Designing a minibinder for a Paenibacillus DUF1292 protein

The target is a DUF1292 domain-containing protein from Paenibacillus.

Target sequence: MIAYGGTELKELRFERMEARIEPRDEQWIDVEVRFRLADGSVPPEGFEELSALLICTHDGEIFDIVPQDEGRDCEFRFTESEKQQLRSFYEREVRHRIG

Starting binder sequence: SAFEEIKALPREVADLYYEALGNPALAEEIFDEYQEVLERVSQASDEEYIRELKEFIAWIKEQIRLNQ

Co-folded model of the target and the binder:
């Protein structure tokens, strides 16, 4: 994860990912992904409950992937490696459940 | 604040993408370009992130205008 205003990059590894699909409106579907952290990965200090929000179109394309703390916006971004882990899970386990 | 501005930029992109859906070819281009922008700014400073997103938003607005 990358902090806004920070210079340090800290890669996380996800395991045992689970998804909740919540249609938001006619355009957007929210896919909340919960997980455990693997390989000694720890979230940045101060996180209570890290999760991922995948902002998806109704045809199943991922528009954006953002981290959340207790289901709320936080001052971080995922790295491309972290996003790829979430994309791989989404394509394998979640996309067929949309539509 | 800087944090509020940084959060607002992706929201504006999403709103413009929604506006562009009336032109499927343009919407697809915006979607694909946004993925490349996000990759390019993944480790950018806040200033570079803001600049790149503002430039992308300006580009989207121009594409929408040209296709009306």
């Amino acid at each position: 994860m990358i902090a806004y205003g920070g210079t340090e990059l800290k890669e996380l590894r996800f395991e045992r990912m689970e998804a909740r699909i919540e249609p938001r409106d006619e355009q957007w579907i929210d896919v909340e992904v919960r997980f455990r952290l693997a390989d000694g990965s720890v979230p940045p200090e101060g996180f209570e409950e890290l999760s991922a929000l995948l902002i998806c179109t109704h045809d199943g394309e991922i528009f954006d992937i953002v981290p959340q703390d207790e289901g709320r916006d936080c001052e971080f971004r995922f790295t491309e490696s972290e996003k790829q882990q979430l994309r791989s899970f989404y394509e394998r386990e979640v996309r067929h459940r949309i539509g | 604040s800087a944090f509020e501005e940084i959060k607002a930029l992706p929201r504006e992109v999403a709103d413009l993408y929604y506006e562009a859906l009336g032109n499927p070819a343009l919407a697809e281009e915006i979607f694909d370009e946004y993925q490349e922008v996000l990759e390019r700014v993944s480790q950018a400073s806040d200033e570079e992130y803001i600049r790149e997103l503002k430039e992308f938003i300006a580009w989207i607005k121009e594409q929408i205008r040209l296709n009306q």

Every structure and every effect on binding described here comes from a structure prediction model, so each is a plausible estimate and none is a measurement.

Design 1. V13, in the binder's first helix, only grazes the target's F63. What happens when V13K puts a long, charged side chain there? Result: Predicted affinity decreases sharply, and the starting design remains the running best. The binder can no longer be placed on the target with confidence. Lysine may be too long and polar for the space beside the F63 ring.

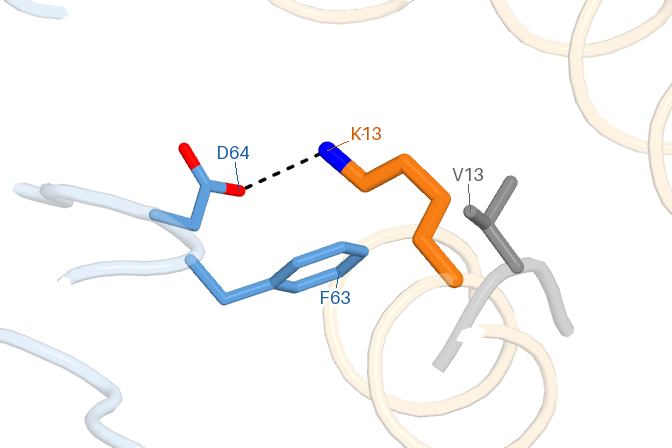
The binder change V13K near target F63 and D64, with the old side chain in gray, the new one in orange and target residues in blue. These views use one predicted model apiece and draw its polar contacts as dashes; the text goes by what most predictions agree on, which may be fewer bonds.

Design 2. Also in helix 1, the binder's K7 rests against target D73 and forms a salt bridge with it. How does K7H fare? Result: This design is expected to be a weaker binder, so K7 stays. No reliable bound arrangement emerges, but histidine, shorter and mostly uncharged, is probably a poorer partner for aspartate.

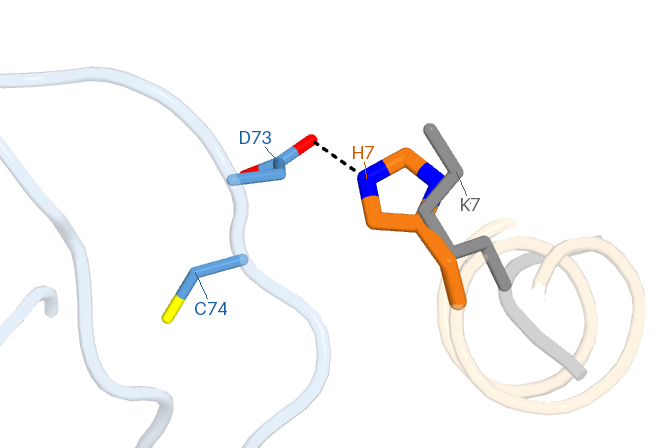
K7H beside target D73 and C74.

Design 3. F31, in the binder's second helix, lies against target E61, I62 and F63. What does F31V, a change to a small, branched hydrophobic residue, do? Result: It is predicted to be very harmful and is dropped. The binder's placement becomes uncertain. Valine likely cannot cover the surface that the phenyl ring spans.

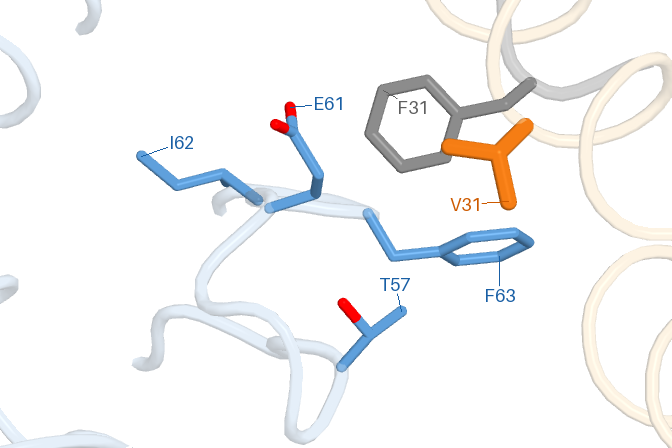
F31V with target T57, E61, I62 and F63.

Design 4. The binder's E28, in helix 2, has no lasting contact with the target. Does reversing its charge with E28R matter? Result: Predicted affinity increases greatly, and this design becomes the running best. R28 forms a salt bridge with target E61. The likely benefit is that a long, positive side chain now faces an acidic patch where a negative one sat before.

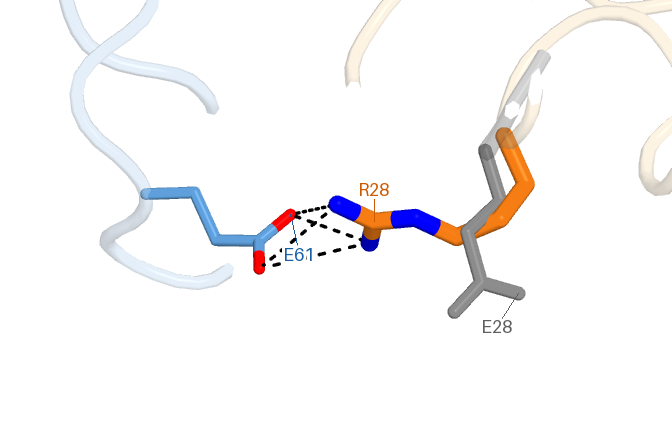
E28R and target E61.

Design 5. In helix 1, the binder's Y18 leans on target Q27. What follows when Y18E trades the ring for an acid? Result: The change is predicted to be helpful and joins E28R in the running best. E18 still touches Q27, and it also contacts and hydrogen bonds to target W28. The new bond need not be the cause, since a slimmer side chain may simply fit this loop better than tyrosine.

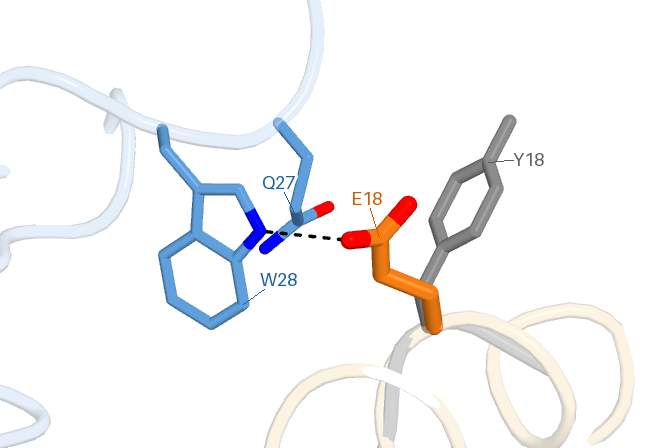
Y18E next to target Q27 and W28.

Design 6. The binder's Y34, in helix 2, sits against target F63 and hydrogen bonds to target D64. What is the effect of removing its hydroxyl with Y34F? Result: Predicted affinity is about the same, and the running best keeps Y34. F34 retains the F63 contact without the hydrogen bond, which suggests that the bond contributes little.

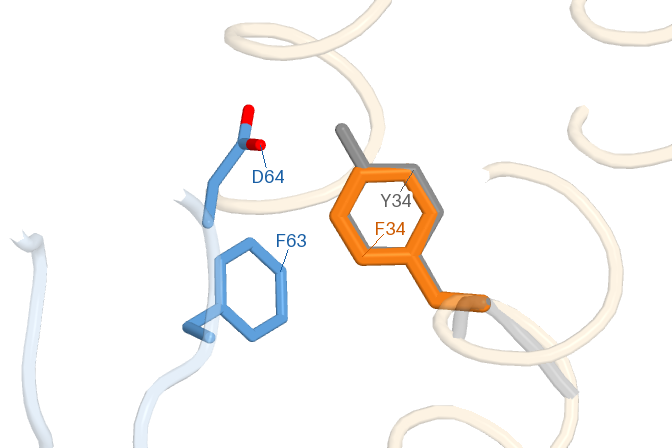
Y34F with target F63 and D64.

Design 7. The binder's R28 pairs with target E61. How does a hydrophobic residue, R28L, compare? Result: Predicted affinity decreases, so arginine stays. L28 makes no consistent target contact. Elsewhere, binder Y49 gains a contact with target R77, while binder S42 loses its backbone hydrogen bond to that residue. The missing salt bridge is the simplest explanation.

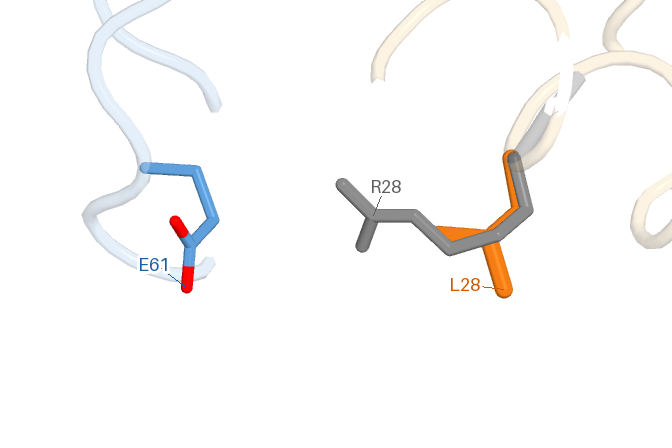
R28L and target E61.

Design 8. In helix 2, the binder's E39 touches target E80, bringing like charges close together. What does E39A do? Result: It is predicted to be harmless but brings no gain, and it is not carried forward. A39 hardly reaches E80. Relief from repulsion may offset the lost packing, or neither may matter much.

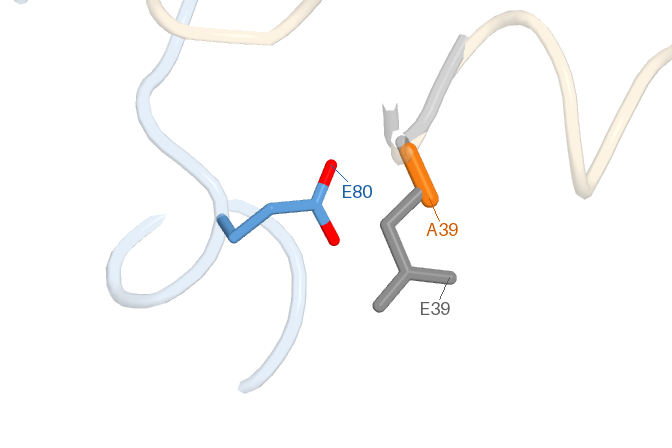
E39A beside target E80.

Design 9. The binder's E18 contacts target Q27 and W28, with a hydrogen bond to the latter. What if E18T shortens the side chain and removes its charge? Result: Predicted affinity is essentially unchanged, and E18 is retained. T18 touches only Q27, so the interactions with W28 appear dispensable at this position.

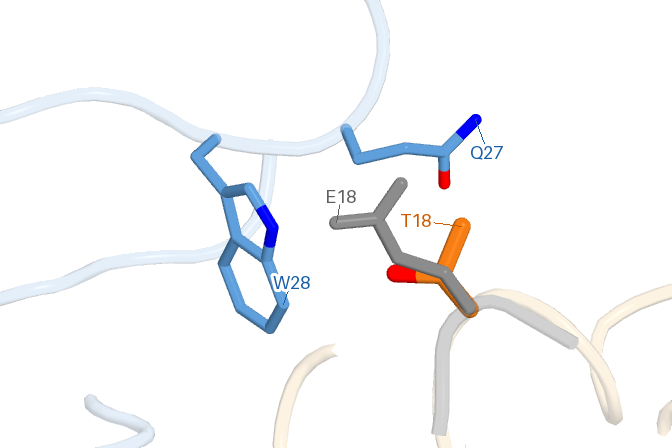
E18T near target Q27 and W28.

Design 10. The ring of binder F31 covers target E61, I62 and F63. How does a small amide, F31N, behave in its place? Result: This design is expected to be a much weaker binder and is set aside. N31 keeps only the F63 contact. Binder Y17 gains a contact with target T57, but binder A14 leaves target F63, binder Q43 leaves target I2, and binder R28 loses its salt bridge to target E61. The ring seems to help seat the surrounding interface.

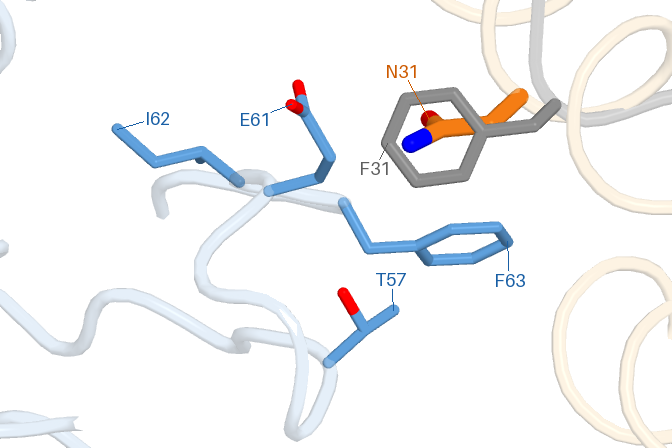
F31N with target T57, E61, I62 and F63.

Design 11. Q35, in the binder's second helix, hydrogen bonds to the backbone of target F63. What comes of Q35M, which is similar in length but nonpolar? Result: The change is predicted to be harmful, and Q35 stays. M35 rests on F63 without the hydrogen bond, and binder S42 loses contact with target E80. This stretch of target backbone probably needs a polar partner.

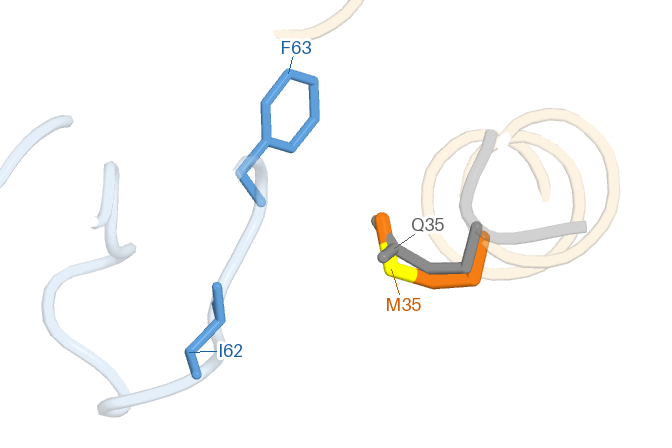
Q35M beside target I62 and F63.

Design 12. Binder F31 touches the acidic E61 of the target as well as its hydrophobic I62 and F63. What happens with a long, positive side chain, F31R? Result: Predicted affinity decreases steeply, leaving the running best as it is. R31 hydrogen bonds to target T57, forms a salt bridge with target D59 and still touches E61 and F63, while binder Y17 also reaches T57. However, binder A14 loses F63, binder R28 loses its bridge to E61, and binder E39 moves away from target E80. New polar contacts apparently cannot replace the fit of the ring.

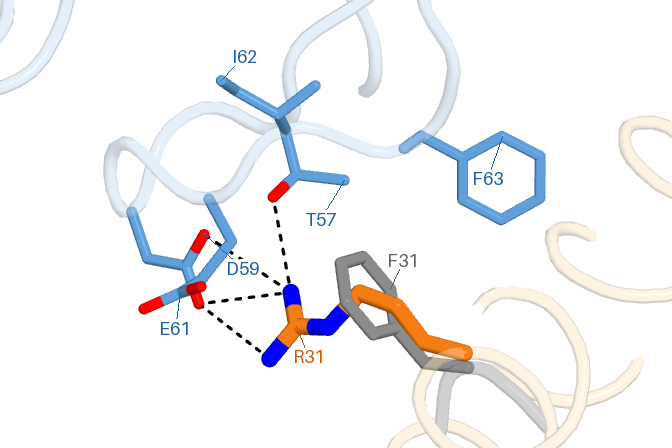
F31R among target T57, D59, E61, I62 and F63.

Design 13. Binder Y34 meets target F63 and hydrogen bonds to target D64. How does the aliphatic replacement Y34L fare? Result: A far weaker binder is expected, and the change is rejected. The modelled complex is too uncertain to show contacts. Since phenylalanine is tolerated here, the flat aromatic ring is probably what counts.

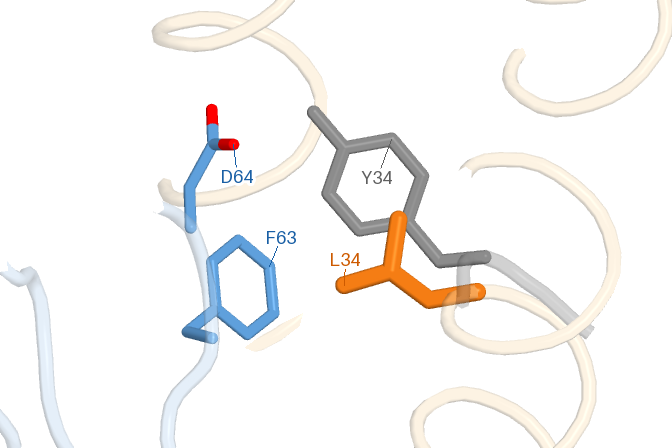
Y34L with target F63 and D64.

Design 14. In helix 1, the binder's L21 lies against target Q27. What does the larger side chain of L21F do? Result: Predicted affinity decreases, so L21 is kept. F21 still touches Q27, and binder Y49 gains a contact with target R77. These contacts do not explain the decline.

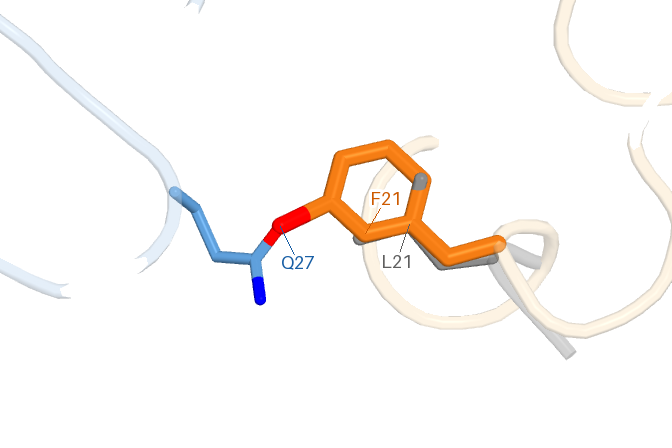
L21F next to target Q27.

Design 15. The binder's P10, in helix 1, just brushes target D64. What is the effect of P10K? Result: This design is expected to be a stronger binder and becomes the running best. K10 forms a salt bridge with D64. Binder L38 now touches D64 too, binder S42 hydrogen bonds to target E80, and binder D46 pairs with target R77. Meanwhile, binder R11 loses its salt bridge to target D73, and binder Y34 its hydrogen bond to D64. The lysine's charge is a likely cause of the gain, though removing proline may also let the helix settle differently.

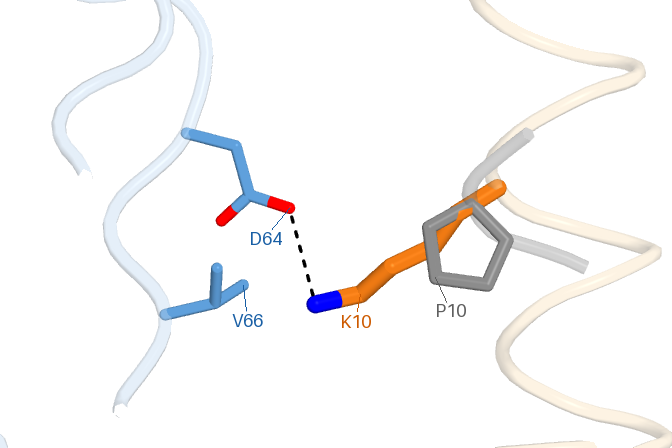
P10K near target D64 and V66.

Design 16. Near the binder's N-terminus, F3 nestles against target Y4, D73, C74 and E75. Does adding a hydroxyl with F3Y alter anything? Result: The change is predicted to be neutral, and the running best keeps F3. Binder Y3 holds these contacts except the one with D73, so either ring seems to serve.

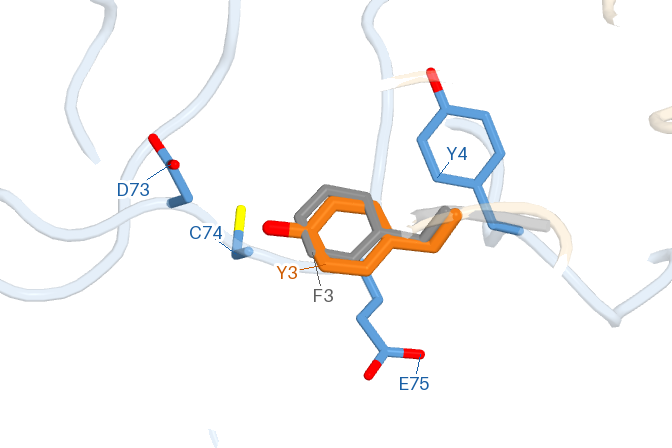
F3Y with target Y4, D73, C74 and E75.

Design 17. A44, in the loop between the binder's second and third helices, hydrogen bonds through its backbone to target R77. What does an acidic side chain, A44E, do here? Result: Predicted affinity holds about steady, and A44 remains. E44 makes the same backbone bond and no salt bridge, which suggests that the side chain plays little part.

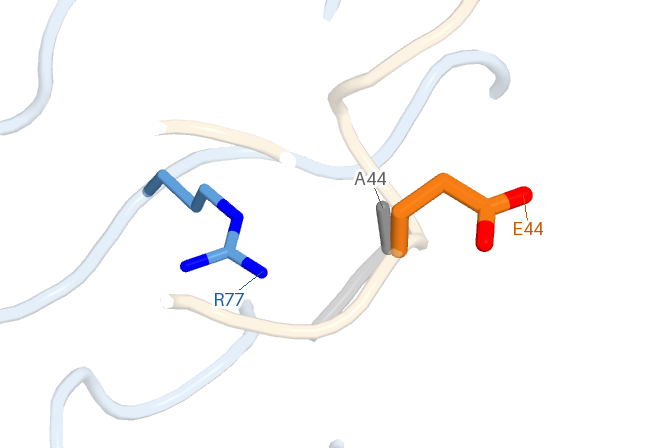
A44E and target R77.

Design 18. Binder E18 touches target Q27 and both touches and hydrogen bonds to target W28. How does the hydrophobic E18I compare? Result: It is predicted to be harmless, with no advantage, so E18 stays. I18 contacts Q27 and W28 without the hydrogen bond, and binder L21 loses contact with Q27. With glutamate, threonine and isoleucine about equal, the earlier gain here probably comes from removing tyrosine.

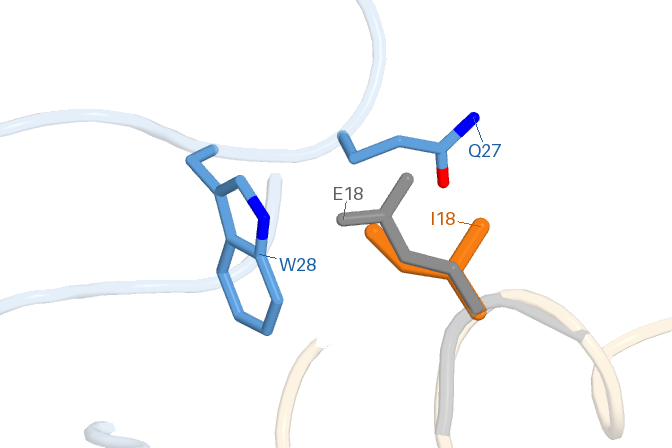
E18I beside target Q27 and W28.

The best overall is design 15, which carries P10K, Y18E and E28R. It is expected to be a much stronger binder than the starting design, and its interface is predicted with confidence.

Final binder sequence: SAFEEIKALKREVADLYEEALGNPALAREIFDEYQEVLERVSQASDEEYIRELKEFIAWIKEQIRLNQ

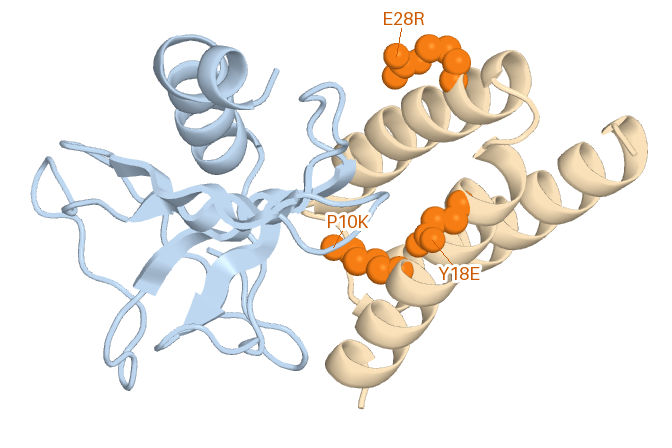
The whole final complex, with the target in pale blue, the binder in pale orange and the side chains that differ from the start as orange spheres.

The predictions favor a binder that sets aromatic rings against the target's F63 and its neighbors. Binder position 31 prefers phenylalanine by a wide margin over valine, asparagine or arginine, and position 34 accepts tyrosine or phenylalanine but not leucine. Beside them, glutamine at 35 gives the target's backbone a hydrogen bond partner.

Around this center, the predictions favor long, positive side chains facing the target's acids: binder K7 for target D73, binder K10 for target D64 and binder R28 for target E61. Placement matters, because lysine at binder position 13 and arginine at 31, both beside target F63, are predicted to be very harmful.

Near the target's Q27 and W28, the predictions favor avoiding aromatic rings, with glutamate, threonine or isoleucine at binder position 18 and leucine at 21. There is more freedom at binder position 3, which takes phenylalanine or tyrosine, and at 39 and 44, where alanine and glutamate are predicted to do about equally well.